# Substitutions in a minibinder against a glutaredoxin domain-containing protein

The starting design is a 70-residue minibinder that lays its third strand along loops of its target, a glutaredoxin domain-containing protein, with its second strand supplying further side-chain contacts.

Target sequence: MANVIIYTTPTCVYCRAAKEFFQENGVQYEEKDVAKDEQARNDMVQKSGQLGVPVIDVGGEIVIGFDESRLKELLNIK

Starting design: DDPDIVGERFELRFYPVVDEGRLEYFVDIERVRRRRDGSELRVGMNWIFFEEREARRFIRAFRRWVRRRQ

The predicted pose of the binder on its target:
């Protein structure tokens, strides 16, 4: 399975939607809260070039925002 | 660069939120792209600012960027 990291904040509705999508499709992921974790926020900015959430790293491929169509492609989900 | 995409628009919301006694300013942006068959692709993001002037500066820059794409 591809290594999935999602950068989130607790109050972001799109982050919640992305996590629900992962759970519904059996995708395991690591969540990093960029509101509490400065290093996680710096990593997100380094990977994506911006401060918005979610940012999703699928095996090194960076998806900016909850782009369900792109995630399905990267994760081979129907 | 998807040949099936025939249009796009951006929907923006700007609103304050109190979280654990602290005032934060949220900007939500959804990029909506329309396919030739009439279906839509929606990608949503959230930005959080701790000062209103920073959020408004971001919004102005974003709206300027959108205008240049037209």

Target residues are always labelled as such, and all others belong to the binder. In strand 3, G44 and N46 form backbone hydrogen bonds with target F66 and V53, respectively. Around them, V43 rests on target G65 and D67, M45 on target G52, V53, I64 and G65, and I48 on target T9. W47 covers target L51 and G52 and hydrogen-bonds to target Q50. From strand 2, F26 meets target T11, while D28 and E30 lie against target Y14, a helix residue to which E30 also makes a hydrogen bond.

All structures and binding effects here come from computed models of the complex, and none is measured. Each candidate is made from, and compared with, the best design so far, called the incumbent.

1. D19→T + N46→M is predicted to impair binding. D19, in strand 1, has no stable contact in the incumbent, whereas N46 sits against target C12 and pairs with the backbone of target V53. The candidate yields no reliable model of the complex. A longer side chain at 46 may crowd the backbone pairing, but the effects of the two substitutions cannot be separated.

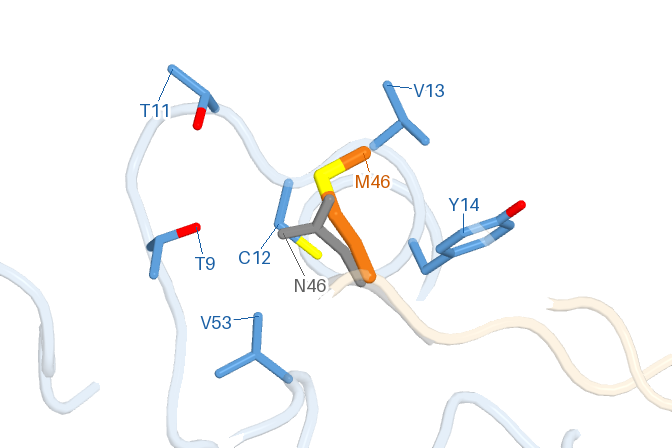
N46→M, with the old side chain in gray, the new one in orange, and target residues including C12 and V53 in blue. Each close-up shows one of several predicted models, with close polar atoms joined by dashes; the text counts only contacts that most of the models share.

2. G44→H is predicted to impair binding severely. G44 bonds to the backbone of target F66, and with histidine there the binder cannot be placed with confidence. Glycine has no side chain, so it probably lets the two backbones approach more closely than a ring allows.

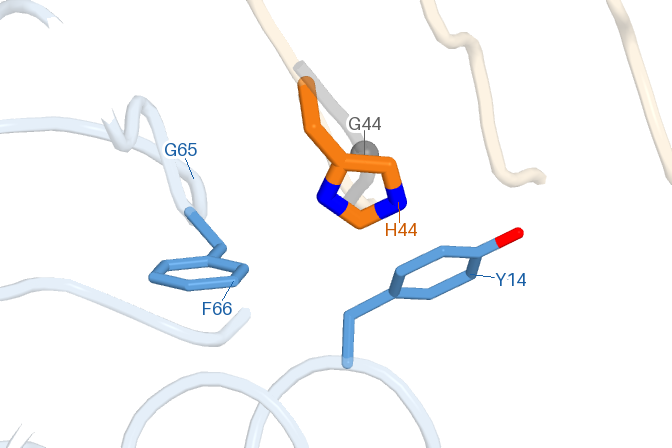
G44→H with target Y14, G65 and F66.

3. L41→A + W47→Y leaves predicted binding about the same. Position 41, in strand 3, has no lasting contact with either side chain. Tyrosine at 47 reproduces both the hydrogen bond to target Q50 and the contact with target L51 and G52, suggesting that a smaller polar aromatic can do the same job. Neither substitution is kept.

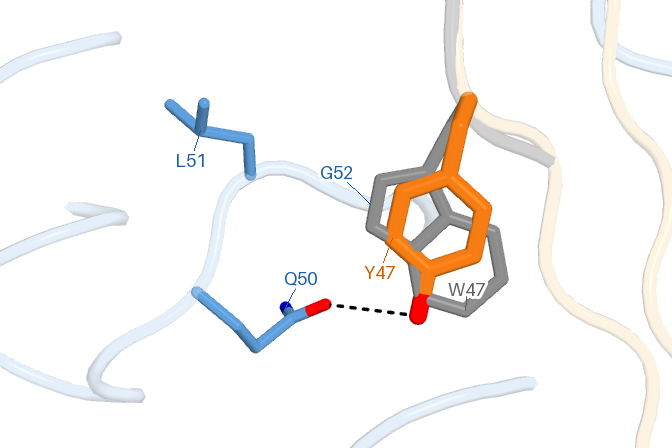
W47→Y with target Q50, L51 and G52.

4. With D28→E, the prediction is impaired binding. D28 lies against target Y14, and the glutamate variant has no dependable bound structure. Since the charge is unchanged, the extra methylene group may simply fit poorly beside the ring.

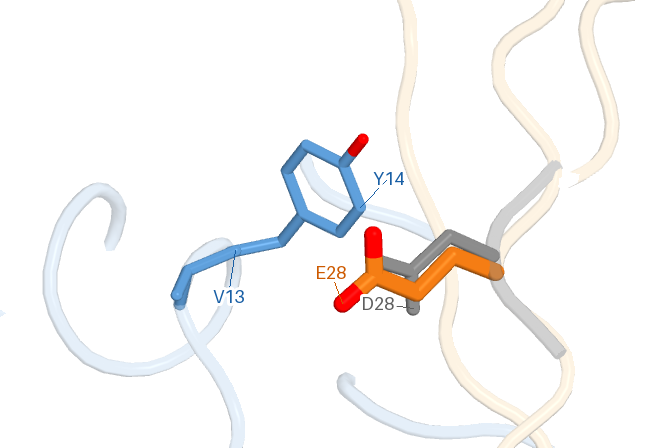
D28→E with target V13 and Y14.

5. D28→L is also predicted to impair binding. A hydrophobic side chain might seem a natural partner for target Y14, yet the modelled placement becomes uncertain. This suggests that aspartate's compactness, its polarity or both matter here.

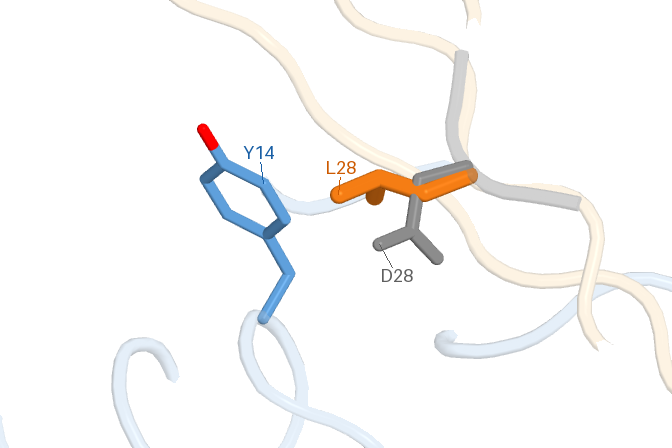
D28→L with target Y14.

6. Together, G44→W + W47→Q are predicted to impair binding. The pair puts a large ring at the backbone link to target F66 and removes the one covering target L51 and G52. Either could be costly, and there is no trustworthy complex to tell them apart.

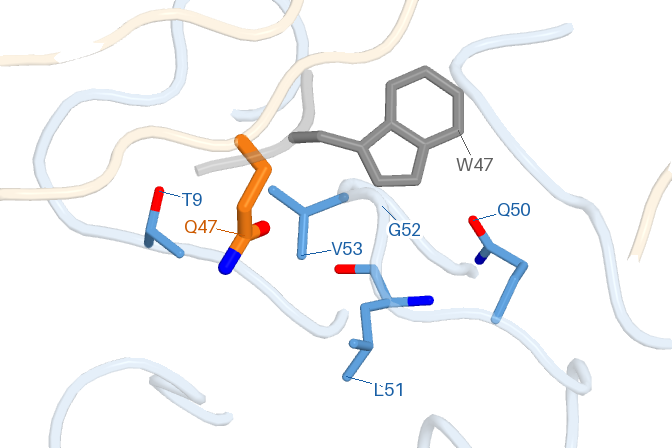
W47→Q with target residues including Q50, L51 and G52.

7. G44→V is predicted to impair binding. The model no longer settles on a bound arrangement, so the fate of the hydrogen bond to target F66 is unknown. Valine ordinarily suits a strand, which points to a lack of room at this position as the likelier problem.

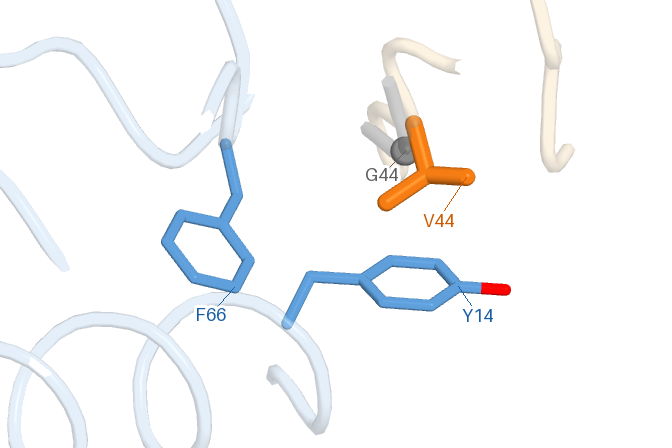
G44→V with target Y14 and F66.

8. For N46→M + W47→N, the models predict impaired binding. In the incumbent these neighbours contact target C12 and the target loop from Q50 to V53, but their replacements cannot be located reliably. Methionine at 46 again appears in a losing candidate, though again with a second substitution that could be responsible.

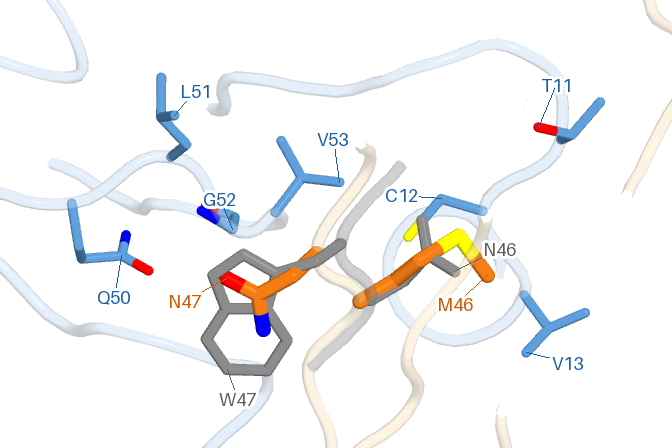
N46→M + W47→N with target residues including C12, Q50, L51 and V53.

9. V43→E + W47→Y is predicted to impair binding greatly. V43 normally rests on target G65 and D67, and the candidate gives no convincing complex. Glutamate would bring a negative charge close to target D67, and tyrosine at 47 is tolerated in candidate 3. Repulsion is therefore a plausible cause, although V43→E is not tested alone.

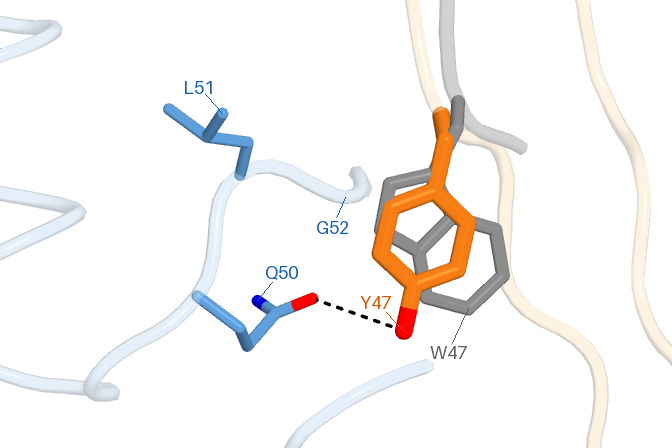
W47→Y with target Q50, L51 and G52.

10. N46→S is predicted to improve binding greatly. Serine keeps the backbone hydrogen bond to target V53 and, in this model, gives up asparagine's contact with target C12. Elsewhere, D19 comes to rest on target T11, and W47 loses contact with target L51. The smaller side chain probably lets the strand seat more comfortably against the target loops. This candidate replaces the starting design as the incumbent.

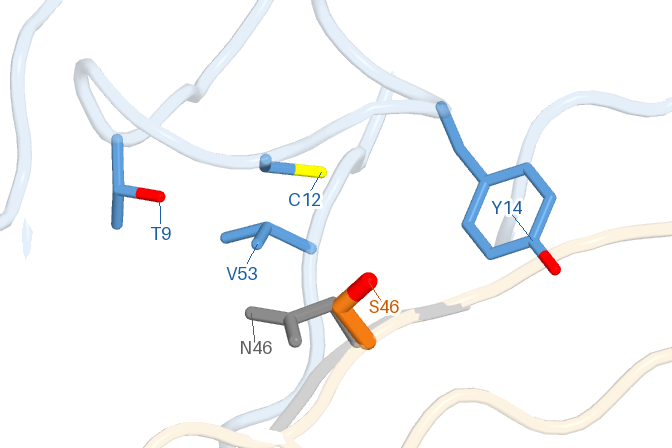
N46→S with target T9, C12, Y14 and V53.

11. G44→W is predicted to impair binding sharply. The incumbent retains the backbone bond from G44 to target F66, while the tryptophan variant has no well-defined position on the target. As with histidine and valine, the likely explanation is that a side chain obstructs the close approach.

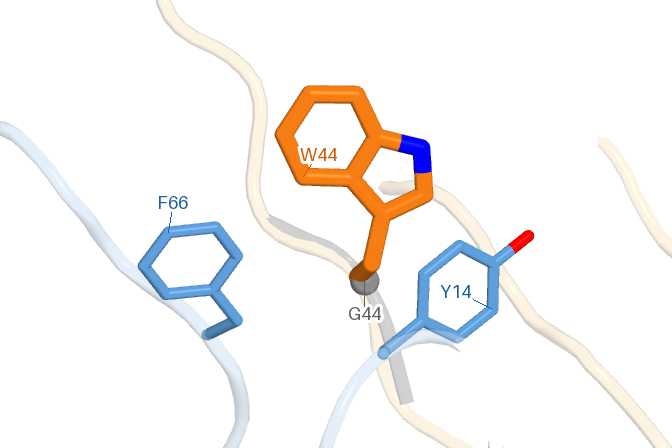
G44→W with target Y14 and F66.

12. With S46→Y, binding is predicted to be strongly impaired. Serine pairs with the backbone of target V53, and no credible complex emerges with tyrosine. Both carry a hydroxyl, so the bulk of the ring is the probable difficulty, in keeping with the advantage of serine over asparagine.

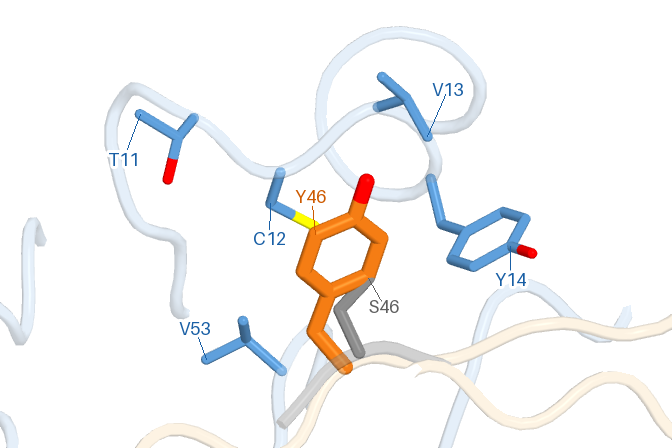
S46→Y with target residues including C12, Y14 and V53.

13. G44→Y + M45→S is predicted to impair binding severely. It adds a ring at the link to target F66 and removes the flexible hydrophobic side chain that spans target G52, V53, I64 and G65. The new contacts are unresolved. Because substitutions at 44 are harmful on their own, this result cannot show how much M45 contributes.

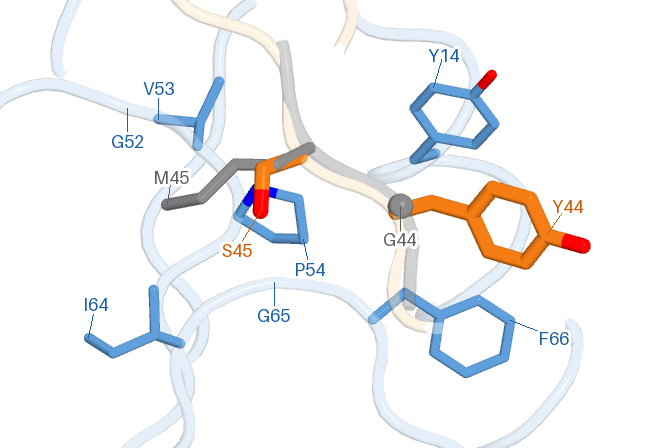
G44→Y + M45→S with target residues including V53, I64, G65 and F66.

14. D19→H + F50→Y is predicted to improve binding. Where aspartate meets only target T11, histidine reaches target P10 as well. Y50, in a binder loop, just grazes target A35, where phenylalanine has no regular contact. A ring lying against proline is a plausible source of the gain, but neither substitution is isolated. Both join S46 in the incumbent.

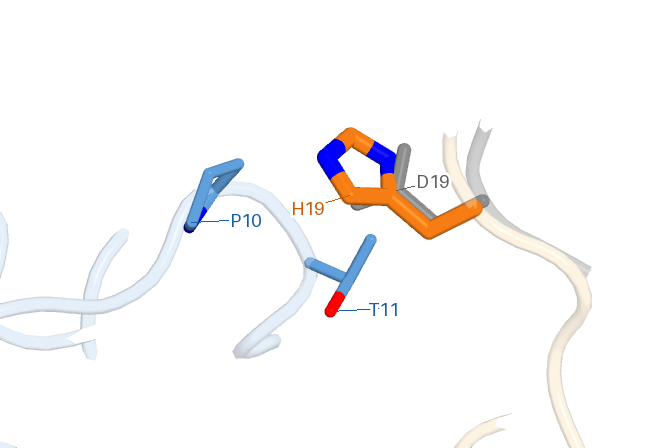
D19→H with target P10 and T11.

15. D28→L, made on this incumbent, is predicted to impair binding greatly. This time the complex can be modelled, and leucine lies against target Y14 just as aspartate does. The contacts do not explain the loss, though it agrees with candidate 5 in suggesting a preference for a short polar residue.

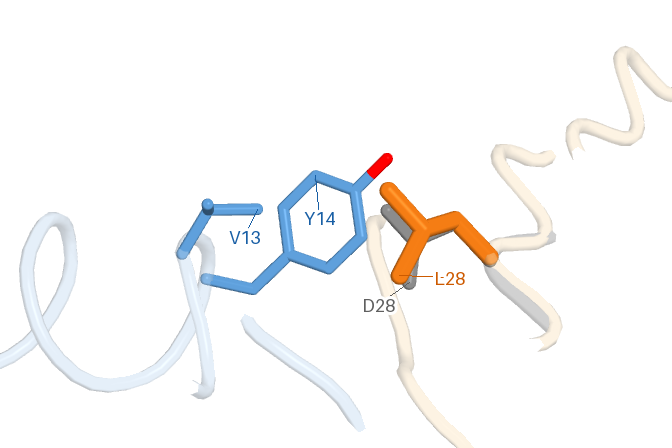
D28→L with target V13 and Y14.

16. W47→N makes little difference to predicted binding. Asparagine loses the hydrogen bond to target Q50 and only brushes target L51 and G52, while M45 loses contact with target V53 and G65. The thinner contacts do not account for the unchanged outcome, but the large ring appears dispensable here. The incumbent keeps W47.

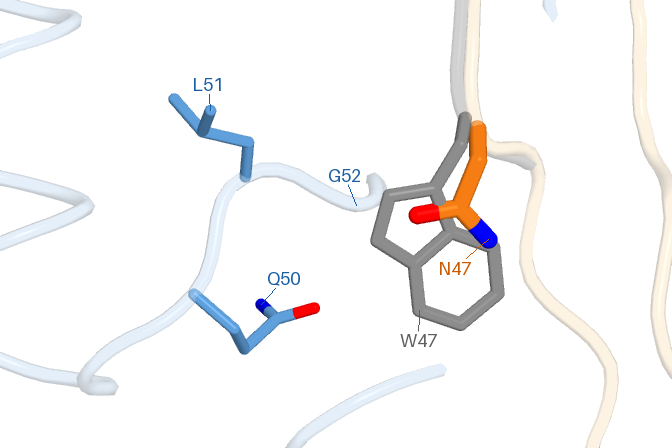
W47→N with target Q50, L51 and G52.

17. For E24→I + F26→H, the prediction is improved binding. In the incumbent, E24 in strand 2 hydrogen-bonds to target T11, and F26 leans on the same residue. Afterwards I24 has no persistent contact, H26 provides both the packing and the hydrogen bond, and V17 in strand 1 also reaches target T11. A polar ring may suit threonine's mix of methyl and hydroxyl groups, although removing the charge at 24 could also contribute. Both substitutions are carried forward.

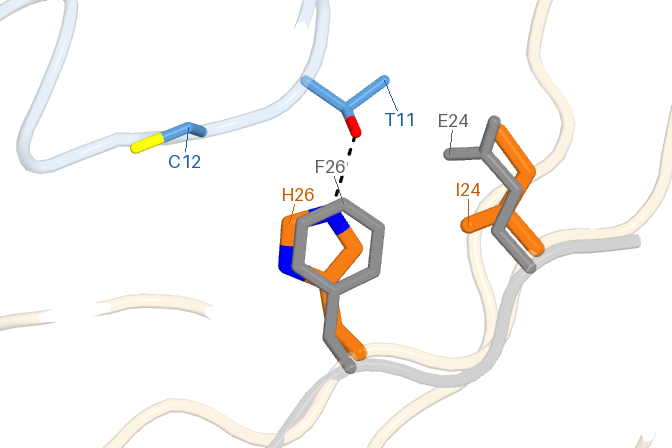
E24→I + F26→H with target T11 and C12.

18. H19→K + D28→W is predicted to impair binding heavily. A flexible, positively charged chain replaces the ring against target P10 and T11, and a bulky indole replaces the aspartate beside target Y14. The resulting complex is too uncertain to show which change matters more.

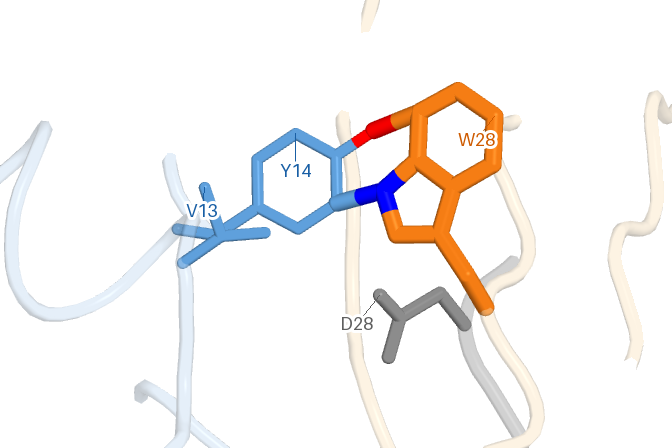
D28→W with target V13 and Y14.

19. D28→W alone is predicted to impair binding severely. Once the aspartate against target Y14 is replaced, the binder again lacks a reliable placement, perhaps because the indole has no room. This substitution is sufficient for a loss like that of candidate 18, which leaves the effect of lysine at 19 unknown.

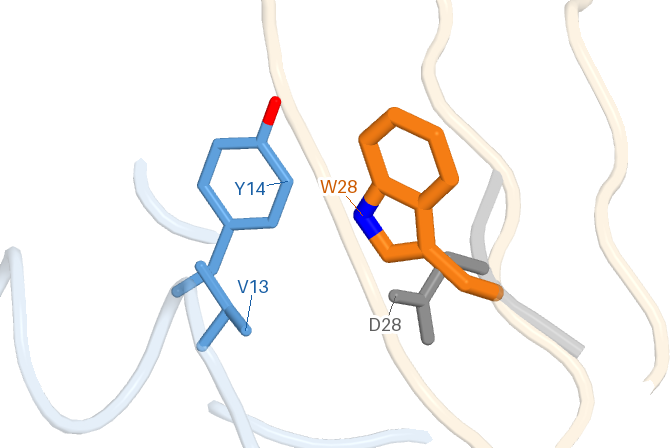
D28→W with target V13 and Y14.

The best design overall is candidate 17, which carries D19→H + E24→I + F26→H + N46→S + F50→Y. Its interface is modelled with confidence, and its predicted binding is far better than that of the starting design.

Final design: DDPDIVGERFELRFYPVVHEGRLIYHVDIERVRRRRDGSELRVGMSWIFYEEREARRFIRAFRRWVRRRQ

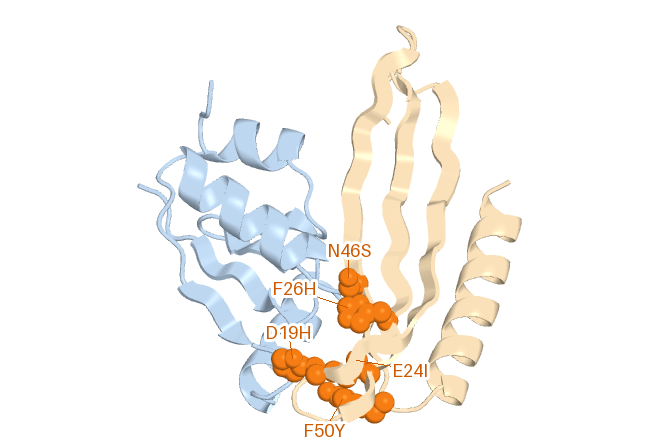
The whole final complex, with the target in pale blue, the binder in pale orange, and side chains that differ from the start as orange spheres.

Against this target, the predictions favor a strand that makes backbone hydrogen bonds to target F66 and V53 through small residues: glycine at 44 and serine at 46. In the final model, S46 also touches target C12. Every replacement tried at 44 fares worse, as does tyrosine at 46. Hydrophobic V43, M45 and I48 pack around these bonds, though none is tested individually, and an acidic residue at 43 is probably best avoided near target D67. Position 47, over target L51 and G52, is more forgiving and accepts tyrosine or asparagine in the backgrounds tried.

Beside that strand, the predictions favor histidines at 19 and 26 against the target loop bearing P10 and T11, with the caveat that they are tested only together with Y50 and I24, respectively. At target Y14, the favored design keeps the hydrogen bond from E30 and a short aspartate at 28, where glutamate, leucine and tryptophan are all predicted to impair binding. Above all, the models argue against added bulk at 28, 44 and 46.